Shaping a nanobody to the surface of toxin ParE1

How does a binder cover greasy side chains when charged ones lie right beside them? That is the problem at this site on toxin ParE1 from Caulobacter. A helix presents an alanine and a methionine among acidic residues and an arginine, while a neighbouring strand and loops add a histidine, another methionine and exposed backbone. Burying the carbon is favourable, but any polar group covered along the way needs a partner to replace its water.

The target sequence is: MKPYRLSRRAKADLDDIWTYSEQRWGVEQAADYARELQATIEMIAEHPGMGQPDENLRAGYRRCASGSHVVFYRVGVRVEIIRVLHQSMNARAHLG

The starting nanobody is: EVQLVESGGGLVQAGGSLRLSCVASGIGANLKTAAWYRQPPGNERDWVATIIPKNTYYADSVKGRFTVSRDNAKNTLYLQMNSLEPEDTATYYCWDHLRKIWGQGTLVTVSS

Here is the predicted structure of the unmutated complex.
């Protein structure tokens, strides 16, 4: 059993980030960026208190920046990765 | 292979400061996502601080007193420790998250 769970939307977010990054900067830079995002998610799972509380967005949510993206998650029985959104996006509009 | 070597540990009085270094060496050495952990005598290894490309994160017990930083040209991770307390006494370890490797540790002793 993995130490965390990716929501359906978070999986799609990661796929979209890959597609955009690969087209924009090529496969090597996209892979490097994806590895760093994955490493951030793994560190969140190991240390759920690492990110900042985001109670104004939604009760129990936390956020942790990684590169140009923000990982939104909550802590339950396991860490659940809710969304991975670009830092310029309106999180409230995209969590709805 | 990549190796991590910590240094800078020693004996310091409470209220003092100390700077730890972790040098990564070997082909492909690159400390991008990395962390400091510490193991107090007789206890488990505890997380201290994490550095990722654009952000740093700290355990509550060290926030405001410790600063993690990186010199990419030297493949070196630093931990600046200020306002040290006896509770900070531990062996400090560097962690390379991408490669899943530990350094050998450097001992910090804070006397009252």
């Amino acid at each position: 059993m993995k130490p965390y769970r990716l929501s359906r939307r978070a999986k799609a977010d990661l796929d979209d980030i890959w597609t955009y990054s690969e087209q924009r900067w090529g496969v090597e830079q996209a892979a490097d960026y994806a590895r760093e995002l994955q490493a951030t998610i793994e560190m969140i799972a190991e240390h759920p208190g690492m990110g900042q509380p985001d109670e104004n967005l939604r009760a129990g949510y936390r956020r942790c920046a990684s590169g140009s993206h923000v990982v939104f998650y909550r802590v339950g029985v396991r860490v659940e990765i809710i969304r991975v959104l670009h830092q310029s996006m309106n999180a409230r509009a995209h969590l709805g | 292979e990549v190796q991590l070597v910590e240094s800078g540990g020693g004996l310091v009085q409470a209220g003092g400061s100390l700077r730890l270094s972790c040098v990564a060496s070997g082909i492909g050495a690159n400390l991008k996502t990395a962390a400091w952990y510490r193991q107090p005598p007789g206890n488990e290894r505890d997380w201290v601080a994490t550095i990722i490309p654009k952000n740093t994160y700290y355990a509550d017990s060290v926030k405001g007193r410790f600063t993690v930083s990186r010199d990419n040209a030297k493949n070196t991770l630093y931990l600046q420790m200020n306002s040290l307390e006896p509770e900070d006494t531990a062996t400090y370890y560097c962690w390379d998250h991408l490669r899943k490797i530990w350094g050998q540790g450097t001992l910090v002793t804070v006397s009252s």

Nothing here has been measured, and every structure and outcome is a computed prediction. Numbering runs sequentially along each chain, without an antibody numbering scheme, and all mutations are in the binder.

At the start, the binder's CDR1 and CDR3 loops face the target helix, and CDR2 reaches from that helix to the strand and loop at target Cys64 to Gly67. In the binder's framework, Tyr37 hydrogen bonds to target His47, and Trp47 rests against target His47 and Met50.

What do K32Y and H97L together do to binding? They are predicted to impair it. In CDR1, Lys32 lies against target Glu36, and in CDR3, His97 covers target Ala39 and Met43 while hydrogen bonding to Glu42. The variant has no reliable bound arrangement to inspect. Leucine cannot make that hydrogen bond and tyrosine removes a positive charge near an acid, so either could be responsible.

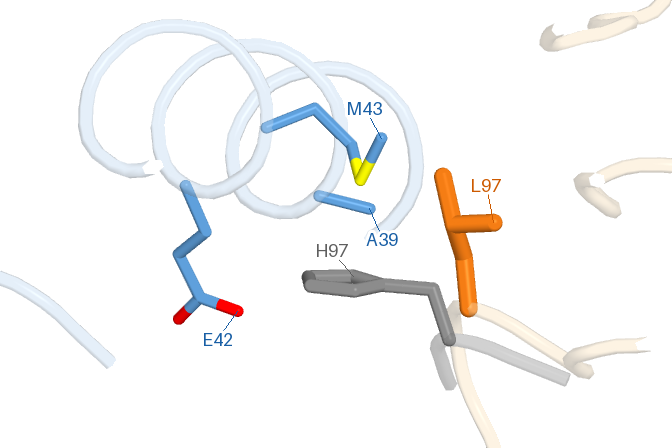
H97L is shown near target Ala39, Glu42 and Met43, with the old side chain gray, the new one orange and the target's residues blue, as in all the close-ups. These views use one predicted model apiece and draw its polar contacts as dashes; the text counts only contacts that most of the models share.

Does pairing N55G with L98W improve binding, or is it a liability? The prediction makes it a liability. Asn55 in CDR2 only grazes target Ala65 and Ser66, and Leu98 in CDR3 is just within reach of target Arg35 and Ala39. The variant's placement is uncertain, and such light contacts do little to explain the decline. Glycine may loosen its loop, or tryptophan may be too large.

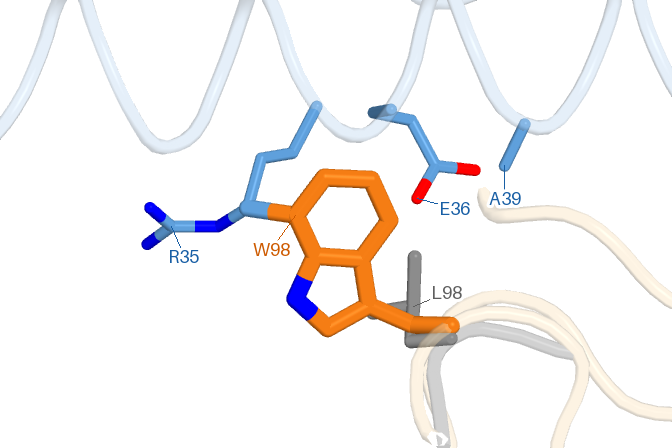
L98W is shown with target Arg35, Glu36 and Ala39.

If we introduce H97Y alone, should we expect the binder to improve? No, expect a decline, with no dependable docking. Tyrosine keeps a ring and can donate a hydrogen bond, but its hydroxyl lies much farther out than the nitrogens of histidine. It probably cannot both sit on target Ala39 and Met43 and meet Glu42 as His97 does.

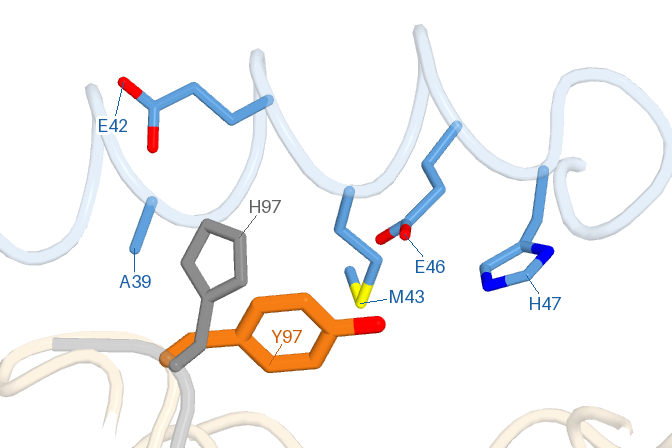
H97Y is shown among target Ala39, Glu42, Met43, Glu46 and His47.

If we make K32N and Y57I, do we lose affinity? No, predicted affinity is kept, and the starting nanobody remains the best design so far. Tyr57 in CDR2 lies on target Met50 and Cys64 and hydrogen bonds to the backbone of Ala65, whereas Ile57 retains only Met50. Meanwhile Asn32 hydrogen bonds to target Glu36, which lysine merely leaned on. Binder Pro53 and Asn55 gain hydrogen bonds to the backbone of target Gly67 and Ala65 respectively, and binder Leu98 settles against target Arg35. The gains and losses seem to cancel.

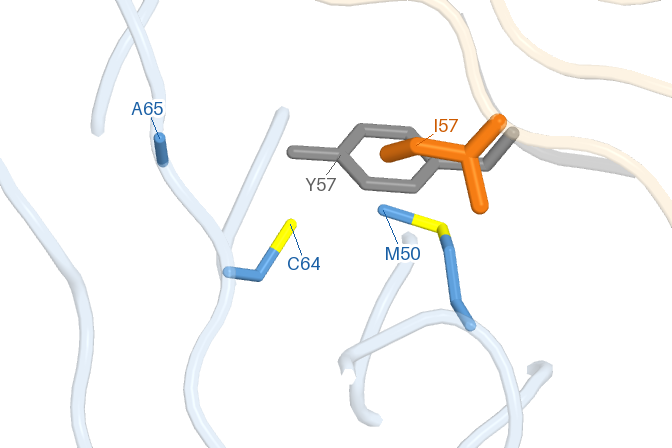
Y57I is shown beside target Met50, Cys64 and Ala65.

So if I introduce T33R and W95L, does binding go down? Yes, it is predicted to drop sharply, leaving no trustworthy model of the complex. Thr33 in CDR1 sits against target Ala39, where a long, charged arginine may not fit. Trp95 in CDR3 has no persistent contact with the target but could support the binder's own loops. We cannot divide the blame between them.

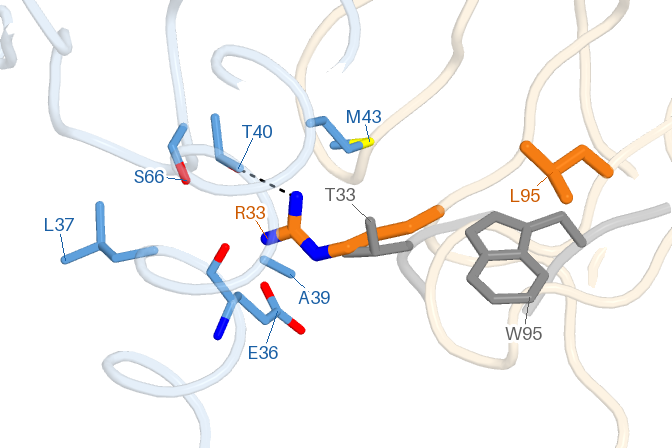
T33R and W95L are shown with target residues including Glu36, Ala39, Thr40 and Met43.

With Y57N, would you call the result a stronger or weaker binder? Neither, for the computed binding is comparable. Asparagine gives up tyrosine's contact with target Cys64 and its hydrogen bond to Ala65, but it still touches Met50 and hydrogen bonds to that residue's backbone. Binder Pro53 also forms a backbone hydrogen bond with target Gly67. A large ring is apparently dispensable here, and we leave the design as it is.

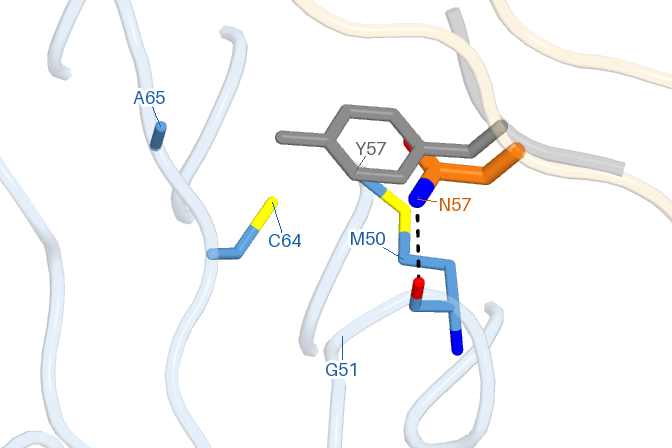
Y57N is shown with target Met50, Gly51, Cys64 and Ala65.

How do I52M and P53G, both in CDR2, affect binding? They leave it about unchanged in the prediction, so neither is carried forward. Ile52 touches target Ser66, while methionine reaches instead to Thr40, Met43 and Met50, a good match for its flexible, nonpolar chain. However, Gly53 scarcely meets target Glu36, where proline rested, and binder Lys54 loses target Gly67. Better cover of the methionines may be offset by a looser loop.

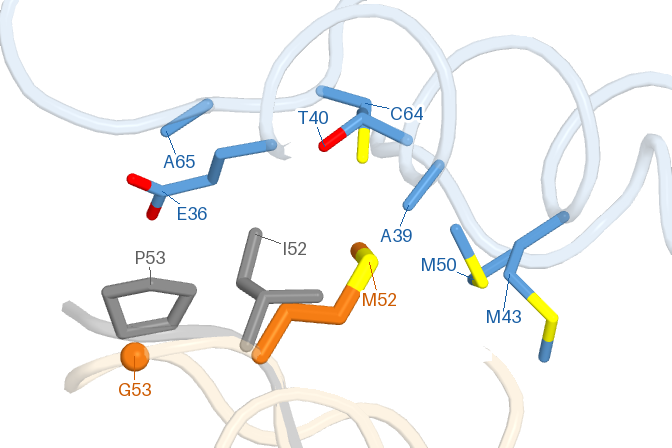
I52M and P53G are shown with target residues including Glu36, Thr40, Met43 and Met50.

Is T50R an improvement or a liability? It is predicted to be a severe liability, and the nanobody finds no convincing position on the target. Thr50 in CDR2 nestles against target Met43 and Met50. Arginine would presumably force both bulk and charge into this greasy spot. A target rich in acids need not welcome a positive charge everywhere.

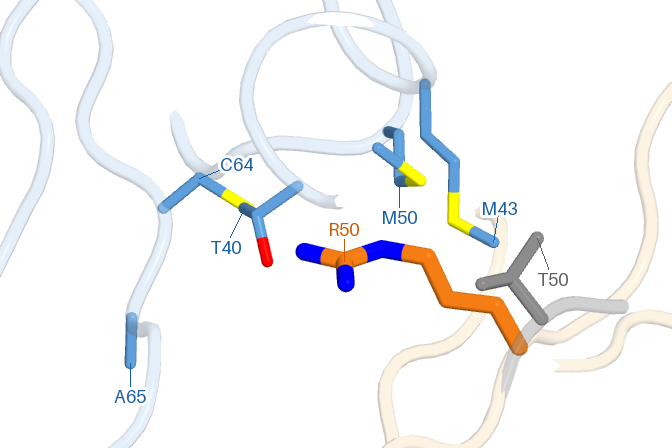
T50R is shown among target Thr40, Met43, Met50, Cys64 and Ala65.

Should we expect improvement from A35S with Y57R? No, expect a steep decline, with the bound geometry left in doubt. Ala35 in CDR1 just brushes target Met43, and Tyr57 covers target Met50 and Cys64. Both mutations bring more polar groups to nonpolar surface. Position 57 accepts neutral asparagine, so arginine's charge or length is a suspect, but serine could equally be the cause.

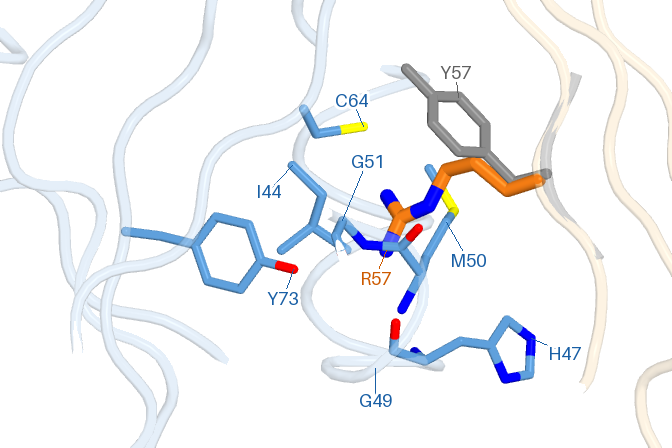
Y57R is laid onto the earlier design's pose, near target residues including His47, Met50, Cys64 and Tyr73.

Do we lose affinity if we make I52Y? Yes, predicted affinity falls a long way, and no clear binding mode emerges. Ile52 fits against target Ser66, and methionine is tolerated here in the company of P53G. The likely difference is shape, since methionine can bend into a gap that a broad, rigid ring cannot enter.

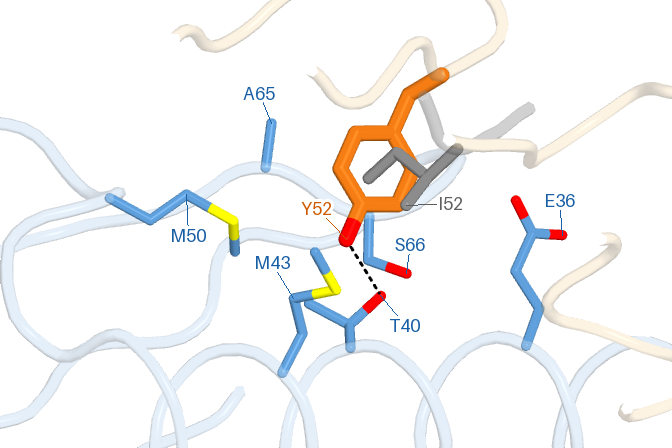
I52Y is shown with target residues including Thr40, Met43, Met50 and Ser66.

If I introduce Y57H and L98F, does binding go down? No, it is predicted to rise greatly, and this variant becomes the best design so far. His57 keeps tyrosine's contacts with target Met50 and Cys64 and its hydrogen bond to the Ala65 backbone, and now also packs against Ala65. Phe98 rests on target Ala39, which leucine hardly reached. Binder Asn55 moves onto target Ser66 and hydrogen bonds to the backbone of Gly67, although binder Thr33 leaves target Ala39. The smaller ring may let CDR2 sit closer while phenylalanine covers the helix, but neither mutation can claim the gain alone. Both are carried forward.

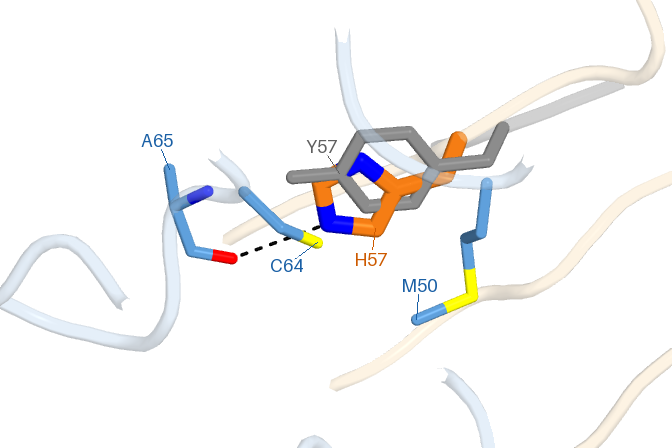
Y57H is shown beside target Met50, Cys64 and Ala65.

Does adding A35P give a stronger or weaker binder? The prediction is a far weaker one. Proline presses on target Met43, which alanine only skims, and binder Lys32 gains a salt bridge to target Asp32. Yet binder His97 loses its contact with Met43. Proline also lacks a backbone NH and may distort the strand that carries it, so new contacts are no guarantee of progress.

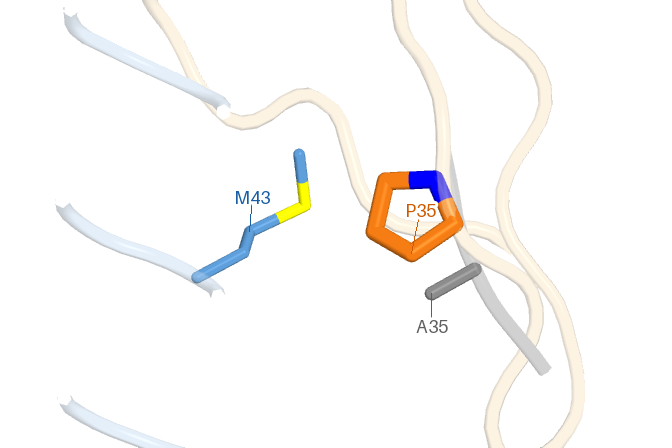
A35P is shown next to target Met43.

What does T33V do to binding? It enhances predicted binding and joins Y57H and L98F in the best design so far. Thr33 has by now shifted against target Met43, and valine returns this position to Ala39. The two side chains have nearly the same shape, with a methyl in place of a hydroxyl. The likely benefit is that nonpolar surface gets covered without burying a polar group.

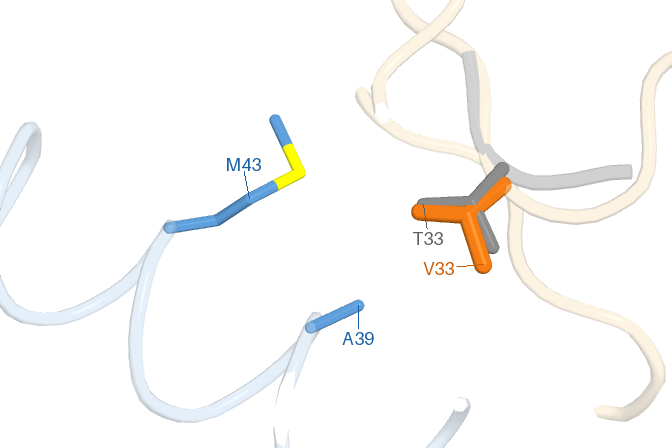
T33V is shown with target Ala39 and Met43.

Does K54E help binding, or hurt it? It is predicted to hurt. Lys54 in CDR2 lies along target Gly67, and the shorter glutamate almost loses touch with it. No salt bridge is broken, so the cost may come from poorer packing or from adding negative charge near an acidic surface.

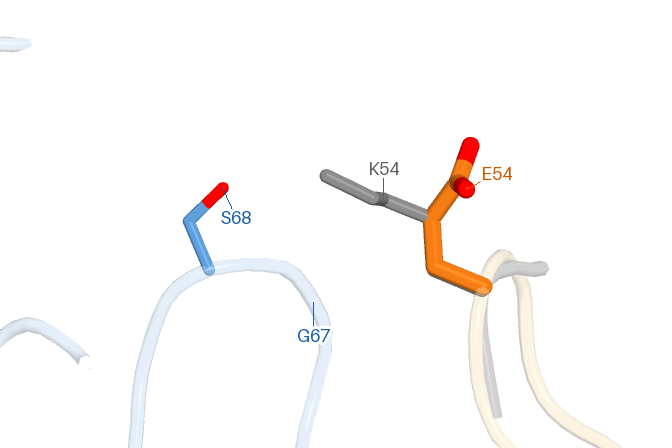
K54E is shown near target Gly67 and Ser68.

If we introduce F98I, should we expect a better binder? No, expect a large decline. In the best design so far, Phe98 spreads over target Arg35 and Ala39, whereas isoleucine meets Glu36 instead, as does binder Lys32. Farther away, binder Tyr37, Trp47 and Asn55 lose their packing on target His47, Met50 and Ala65 respectively. This suggests that the flat ring helps seat the whole nanobody, and that being hydrophobic is not enough.

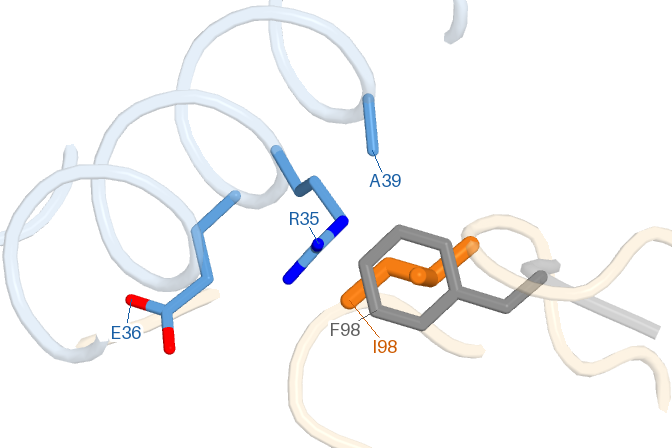
F98I is shown with target Arg35, Glu36 and Ala39.

If we make N55L, do we give up affinity? Yes, the computed loss is large, and the variant cannot be placed with any certainty. Asn55 now fits against target Ala65 and Ser66 and hydrogen bonds to the backbone of Gly67. Leucine is similar in size but cannot make that bond, and probably leaves the covered backbone without a partner.

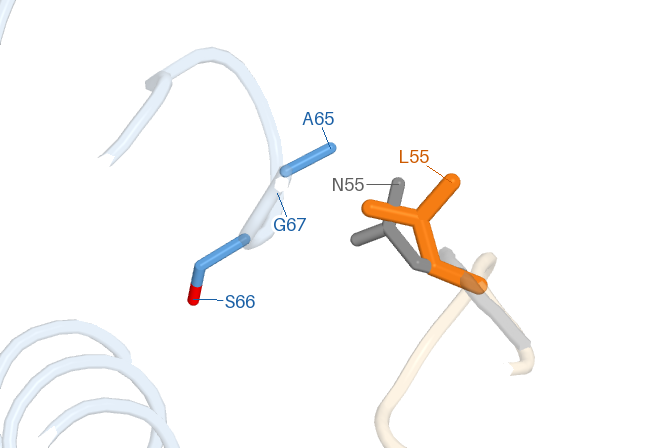
N55L is shown beside target Ala65, Ser66 and Gly67.

So if I introduce K32V and P53R, does binding go down? Yes, it drops in the prediction. Val32 packs on target Glu36, which lysine by now only brushes, and Arg53 adds a salt bridge to the contact that proline makes with that acid. But binder Ile52 moves from target Ser66 to Glu36 and Thr40, binder Thr50 loses target Met50, and binder Lys54 loses target Gly67. CDR2 appears to shift toward the helix at too high a price, though we cannot tell which mutation drives it.

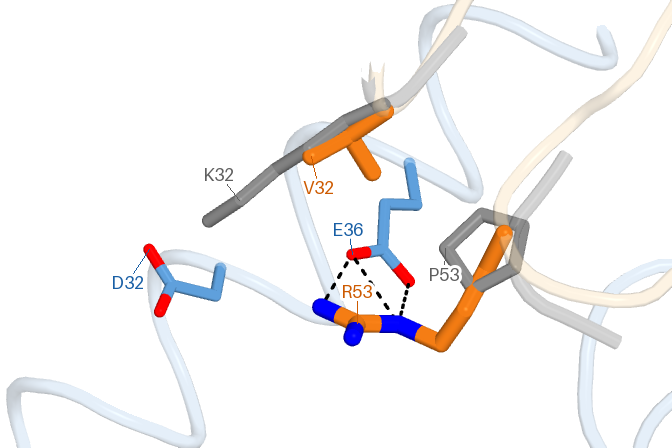
P53R and K32V are shown with target Asp32 and Glu36.

The best design overall carries T33V, Y57H and L98F. It is predicted to bind far better than the starting nanobody, and its interface is modelled with confidence.

Its sequence is: EVQLVESGGGLVQAGGSLRLSCVASGIGANLKVAAWYRQPPGNERDWVATIIPKNTHYADSVKGRFTVSRDNAKNTLYLQMNSLEPEDTATYYCWDHFRKIWGQGTLVTVSS

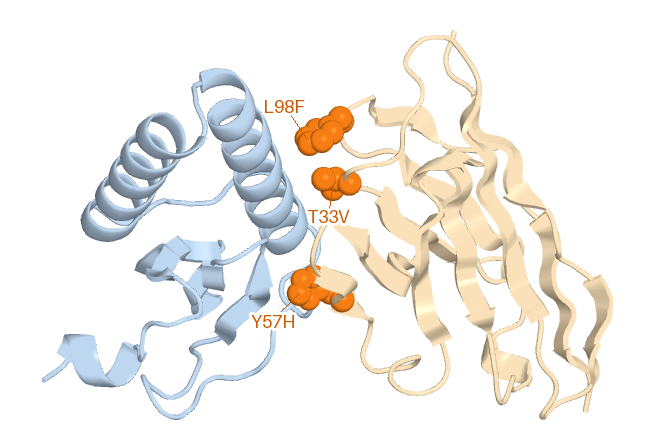
The whole final complex is shown with the target pale blue, the binder pale orange and the side chains that differ from the start as orange spheres.

What, then, does this target want from a binder? Along its helix, the predictions favor a small nonpolar valine at binder position 33 against target Ala39, a flat phenylalanine at 98 over target Arg35 and Ala39, and a histidine at 97 that covers target Met43 while hydrogen bonding to Glu42. Around target His47 and the two methionines, the favored designs keep binder Tyr37, Trp47 and the compact Thr50. Along target Cys64 to Gly67, they use binder Asn55 and His57 to hydrogen bond to the backbone, with Lys54 alongside, although position 57 tolerates some other neutral side chains.

The same predictions argue against arginine at binder position 50, tyrosine at 52 or 97, proline at 35, glutamate at 54, leucine at 55 and isoleucine at 98. They also give no reason to pursue a salt bridge at the expense of existing packing. What they favor is closely fitted carbon over the target's carbon, with neutral hydrogen-bonding groups where its backbone is exposed.